Biochemist: The target is an NlpC/P60 domain-containing protein from Chamaesiphon: MYQKILVCALLISASILPAHANSEERDEIFTSEDLYTVAVEAKSWQGTRYRYGGKDKNGIDCSHFVYAVYNRIFEGYDYRMADEYLHDSDFSPTKSPLVGDVIIFPAVGSSSAHMGIITDVQGKKFIGAQTSTGVKEASFASGSYWGKRPYRILSLLPSD

The starting minibinder is: QEWDKLKNYLTADQVENIKQMVRHGHPGDAFDLVDEMSPEFTPEQRAEIERLIREYVEYVKRQ

Predicted starting complex, target first:
Amino acid sequence: MYQKILVCALLISASILPAHANSEERDEIFTSEDLYTVAVEAKSWQGTRYRYGGKDKNGIDCSHFVYAVYNRIFEGYDYRMADEYLHDSDFSPTKSPLVGDVIIFPAVGSSSAHMGIITDVQGKKFIGAQTSTGVKEASFASGSYWGKRPYRILSLLPSD
Amino acid sequence: QEWDKLKNYLTADQVENIKQMVRHGHPGDAFDLVDEMSPEFTPEQRAEIERLIREYVEYVKRQ
């Protein structure tokens, strides 16, 4: 069970929120608002270059990007390669995608798996470290390049 | 080297990423990158880019 870390974007006003309350008894349940915060964090990485095996703002790959974002929001989030998500017990397939959920494009032939974070459910958009552009929003709508590929949407929240 | 001509169509970052994909056994990722970008290229440009990537794939195989 992951503990959430509330990320405050307003560094100047950090004194407004009480910290530490009930830290010993943190049985917090993940919510769709936590996942929305994941998407906000993910968008802050836009423009970061793609680098094979990259891990930071100097260059990042798809699985390290998802890790960097999720690990900032969810305390104790472990790194996983993209193809590991398909068999990871922490993630559940979902028929009702949420902003902040993970999208996985499985490996095929000599193409490796790709992944990103859902940013627009109705518009069918995700943000990922795209090999062509770096961290950028892309479409997975049925007529798009990614929408023509097999994909799965996975959530840390329990399935419906 | 013939694949140095890739820089005529792609950024230095994209070329380096293609080389790393091929070296690590994922040449499909290099062709997928070109497919995603294909609206930016004429058919002739796309064919030339793919040819250059295939030259690099063959070079790596012969190492």

Structural biologist: All structures and outcomes here are computed predictions, so real binding may differ.

Biochemist: Is the binder mutant H26->R, D32->G predicted to strengthen or weaken binding?

Structural biologist: Predicted to weaken it. The loop arginine adds a hydrogen bond to target S112, but glycine in helix 3 gives up a hydrogen bond to target S111 and a salt bridge to R149. Glycine may also loosen the helix, though either mutation could be responsible.

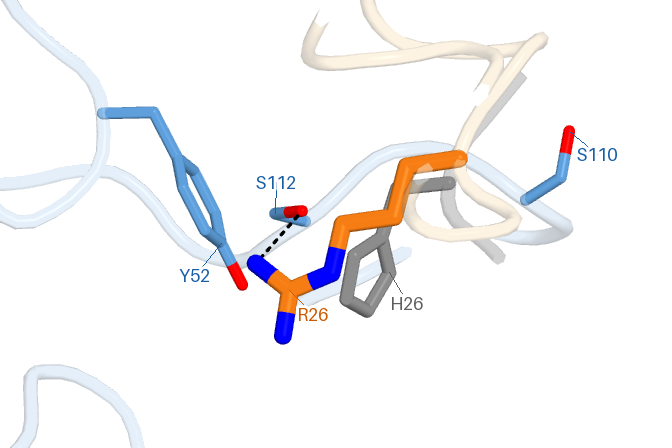
H26->R near target Y52, S110 and S112, with the old side chain gray, the new one orange and target residues blue. Dashes in these pictures mark polar contacts in a single prediction; only those that persist from model to model count as bonds in the text.

Biochemist: Is N17->E with P27->S a stronger binder?

Structural biologist: No, it is predicted to be far weaker, with no reliable placement. In the reference, binder N17 in helix 2 hydrogen-bonds to the backbone of target Y50, and P27 rests on target S110. Glutamate, longer and charged, may be a poor substitute for that amide.

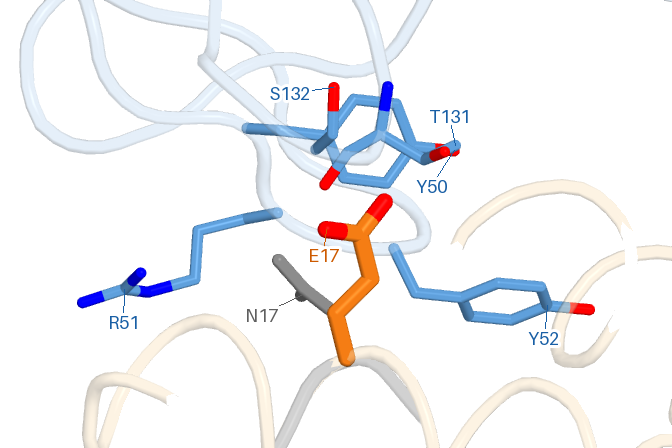
N17->E overlaid on the reference pose, near target Y50, R51 and T131.

Biochemist: Would D4->L, P27->S, P39->S and Q45->E make it bind any differently?

Structural biologist: Yes, more weakly in the model. Only P27 has a steady target partner, S110, which serine hardly reaches. Proline may help shape the start of helix 3, but the other mutations could also affect the fold.

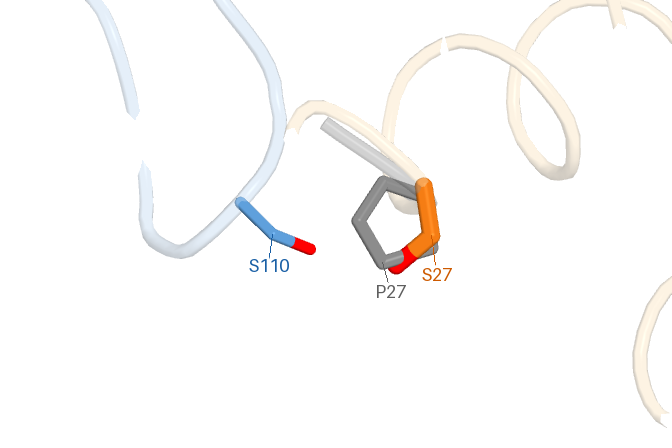
P27->S beside target S110.

Biochemist: Should P27->L with D32->V strengthen or weaken binding?

Structural biologist: Predicted binding weakens greatly, leaving no dependable complex. Valine cannot reproduce the aspartate's polar links to target S111 and R149, and its branched side chain suits helices poorly. Replacing the proline may add to the cost.

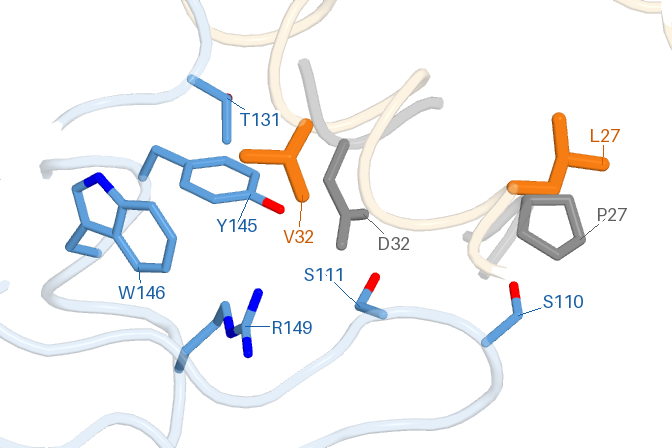
D32->V and P27->L near target S110, S111 and R149.

Biochemist: Does D13->E with E36->D make a stronger binder?

Structural biologist: No, a far weaker one is predicted, without a settled position. In the reference, binder D13 pairs with target R49, while E36 hydrogen-bonds to target S132 and W146 and lies against Y145. Both charges are preserved, so side-chain reach probably matters.

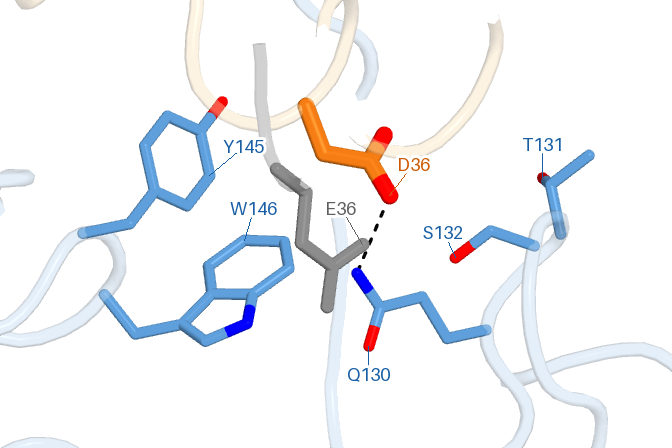
E36->D near target S132, Y145 and W146.

Biochemist: Would G28->A with D29->E change binding?

Structural biologist: Yes, it is expected to be much weaker, and the docking becomes uncertain. Binder G28 normally hydrogen-bonds through its backbone to target S110, and D29 bonds to target S112. Enlarging both may crowd this close approach to the target's serine loop.

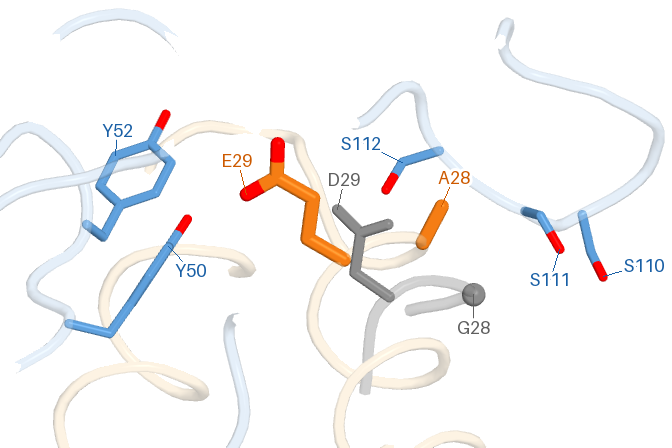
D29->E and G28->A near target S110, S111 and S112.

Biochemist: Is D32->Q with E36->L predicted to help or hurt?

Structural biologist: Neither; predicted binding stays about the same, so the reference stands. Glutamine leans on target Y145, and leucine covers target S132, Y145 and W146. Packing may compensate for the lost polar bonds, suggesting that neither acid is indispensable.

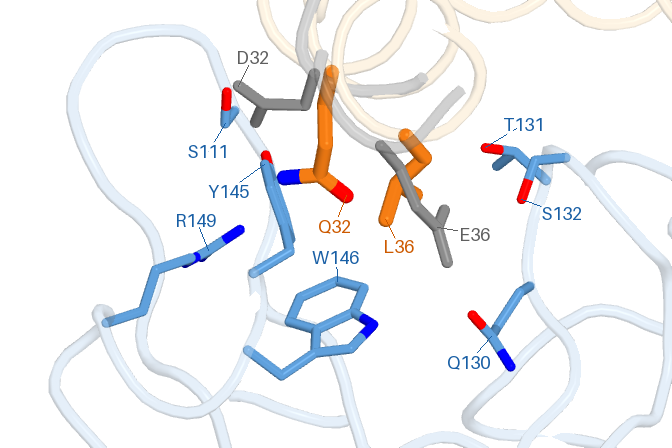
E36->L and D32->Q near target S132, Y145, W146 and R149.

Biochemist: Is the mutant with Q14->E, N17->H, M21->F and H24->V stronger?

Structural biologist: No, it is modelled as far weaker, with no trustworthy arrangement. These helix 2 positions ordinarily meet target S132, Y50, T131 and Y52, respectively. With that whole face altered, no single mutation can take the blame.

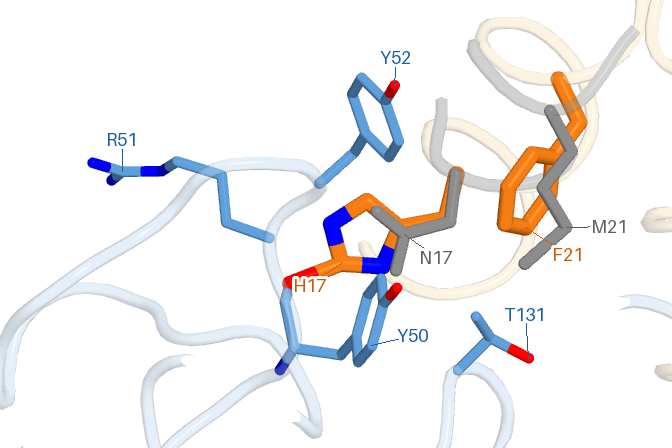
N17->H and M21->F near target Y50, Y52 and T131.

Biochemist: Would D13->Y, L33->K, D35->S and E36->R bind differently from the reference?

Structural biologist: Yes, far more weakly by prediction, and without a clear placement. Tyrosine cannot keep the salt bridge to target R49. Positive charges also replace residues that sit against target T131, S132, Y145 and W146, a surface that may accommodate them poorly.

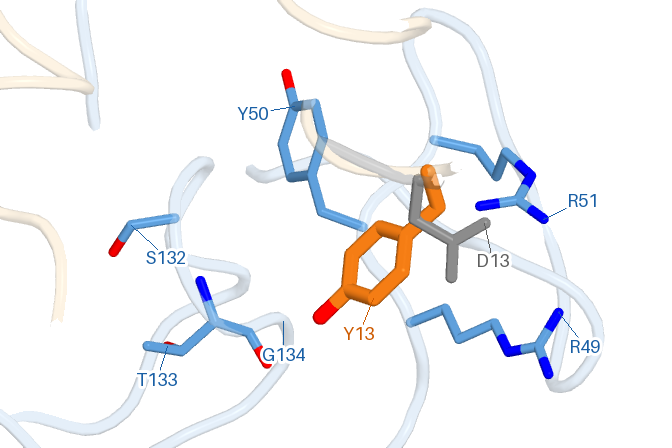
D13->Y overlaid on the reference pose, near target R49, Y50 and R51.

Biochemist: Which way does N17->M with G28->S move binding?

Structural biologist: Sharply down in the prediction, with no convincing complex. Methionine lacks the amide that bonds to the backbone of target Y50, and serine adds bulk beside target S110. Either could explain it.

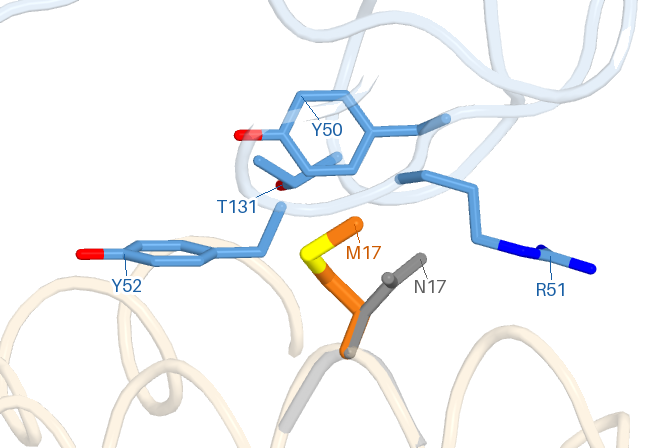
N17->M overlaid on the reference pose, near target Y50 and T131.

Biochemist: Do D13->Q, H24->D, D29->E and D32->N give a stronger binder?

Structural biologist: No, a weaker one is predicted. Binder positions 13 and 24 let go of target R49 and Y52. E29 shifts from the serine loop to target Y50, Y52 and T131, while N32 bonds to target S112 and R149. The new contacts apparently don't repay the losses.

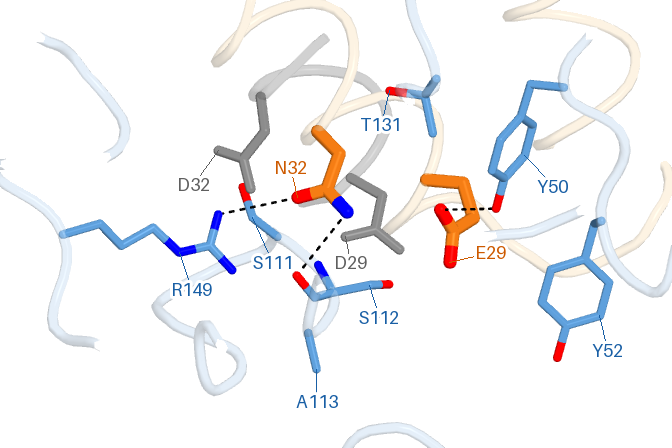
D32->N and D29->E near target Y50, S112 and R149.

Biochemist: Would H26->K with D32->A make any difference?

Structural biologist: Yes, predicted binding is stronger, and this becomes the reference. The contacts don't explain it: lysine only grazes target S112, alanine loses the salt bridge to target R149, and contact with S110 thins. Alanine may stabilize helix 3, unlike glycine, but its effect isn't isolated.

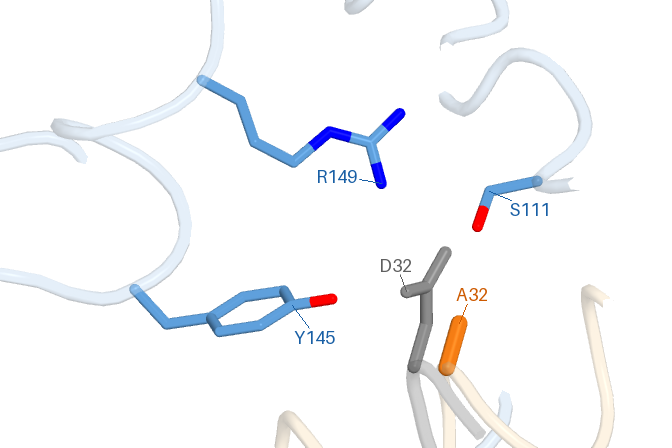
D32->A near target S111, Y145 and R149.

Biochemist: On that background, do N17->V, Q20->T, L33->Y and E36->K strengthen or weaken binding?

Structural biologist: They are predicted to weaken it greatly, leaving the complex unresolved. Valine cannot make the asparagine's hydrogen bonds to target Y50 and R51. Tyrosine may crowd target T131 and S132, while lysine reverses the charge beside target W146.

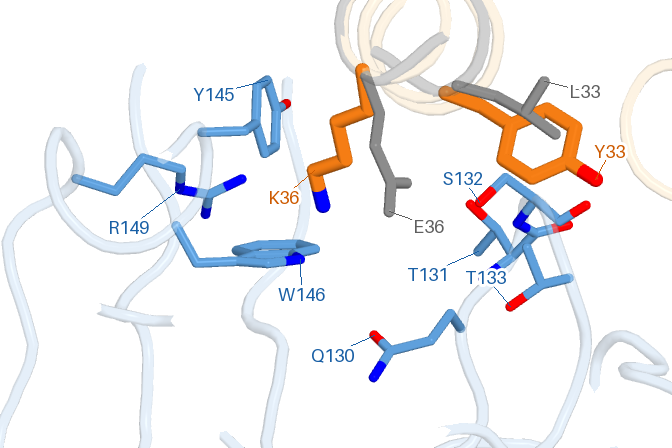
E36->K and L33->Y overlaid on the reference pose, near target T131, S132 and W146.

Biochemist: Is L33->Y with E36->R a stronger binder?

Structural biologist: No, it is predicted to be far weaker, again with uncertain docking. Binder N17 is intact, so the helix 3 pair suffices. Bulk against target T131 and S132, or positive charge beside Y145 and W146, could be the cause.

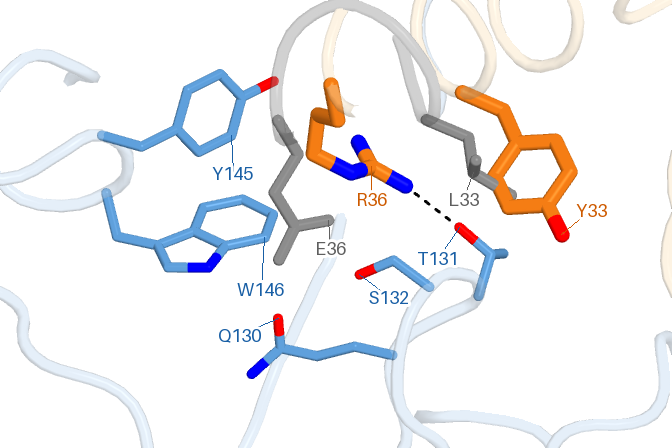
E36->R and L33->Y near target T131, S132, Y145 and W146.

Biochemist: Would D13->E, N17->V, K26->F and M37->L alter binding?

Structural biologist: Yes, modelled binding is much weaker, with no reliable fit. In the reference, D13 pairs with target R49 and R51, and M37 touches target S132. Every mutant replacing binder N17 fares badly, which points to its hydrogen bonds, although it never changes alone.

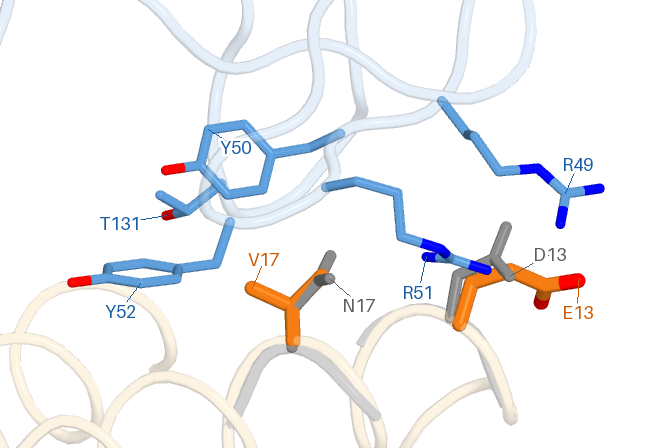
N17->V and D13->E overlaid on the reference pose, near target R49, Y50 and R51.

Biochemist: Is K19->F with Q20->D expected to strengthen or weaken binding?

Structural biologist: Expected to strengthen it, and both carry forward. Position 19 stays clear of the target, and position 20 still just brushes target Y52, so the benefit may be indirect. Binder N17 switches its hydrogen bond from the backbone of target Y50 to that of T131, and E36 regains one to target W146.

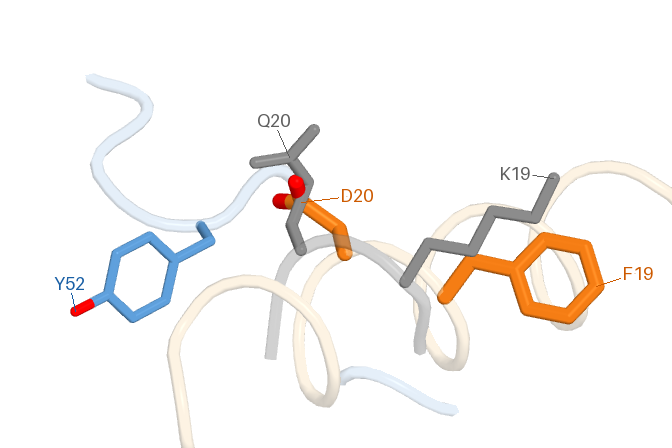
Q20->D and K19->F with target Y52.

Biochemist: Is the mutant with E16->Q, M21->F, D35->A and P39->D stronger?

Structural biologist: Yes, predicted stronger, and it becomes the reference. Where methionine meets only target T131, phenylalanine also reaches Y50 and Y52. Position 16 trades a salt bridge with target R49 for packing against R51, while 35 and 39 have little or no contact. Aromatic packing is a plausible contributor, but M21->F also appears in a poor mutant that replaces N17, so context seems to matter.

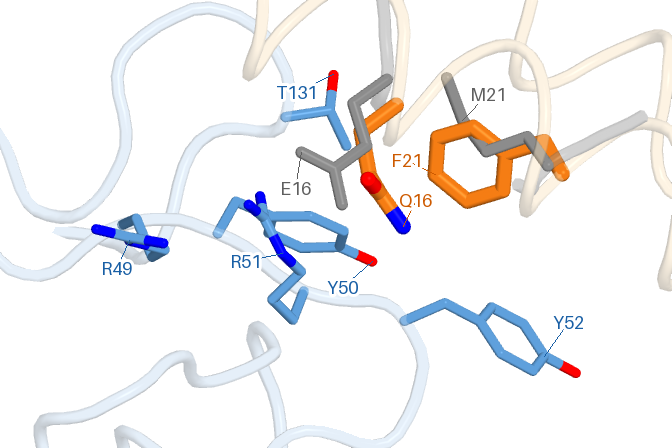
M21->F and E16->Q near target Y50, R51, Y52 and T131.

Biochemist: Would D13->T with G28->K bind any differently?

Structural biologist: Yes, more weakly in the prediction, so neither is kept. Threonine touches target R49 but forfeits the salt bridge to R51, a likely cost. Lysine finds room against target S110, so a larger residue there need not prevent docking.

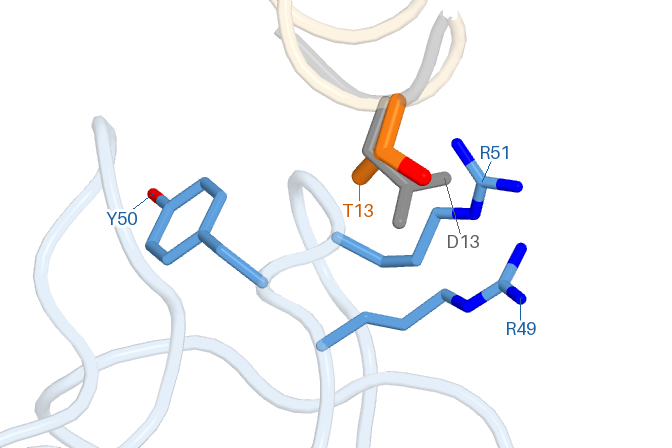
D13->T near target R49, Y50 and R51.

Biochemist: Which design comes out best overall?

Structural biologist: The one carrying E16->Q, K19->F, Q20->D, M21->F, H26->K, D32->A, D35->A and P39->D. It has a confidently modelled interface and is predicted to bind far better than the start: QEWDKLKNYLTADQVQNIFDFVRHGKPGDAFALVAEMSDEFTPEQRAEIERLIREYVEYVKRQ

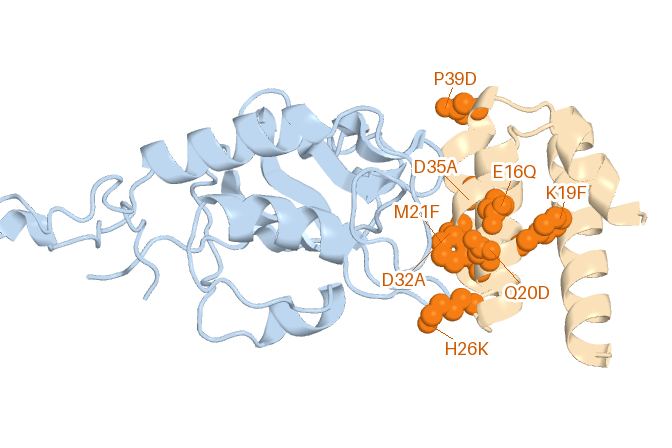
The final complex, with the target pale blue, the binder pale orange and side chains that differ from the start as orange spheres.

Biochemist: What does this target want from a binder?

Structural biologist: On helix 2, the predictions favor aspartate at 13 for target R51, and amides at 14 and 17 for the target backbone at S132, Y50 and T131. Phenylalanine at 21 fits against the target's tyrosines, with binder H24 and K26 also covering target Y52.

On helix 3, they favor glycine at 28, a short acid at 29 for target S112, and leucine at 33 and methionine at 37 over the target's T131 and S132 loop. Position 36 suits glutamate, or possibly leucine, reaching target Y145 and W146. Alanine serves at 32 and 35.

They disfavor replacing binder N17, D13 or P27, lengthening 29, putting tyrosine or lysine at 33, and making 36 a shorter acid or a positive residue. All these lessons come from combined mutations, so each individual preference remains an inference.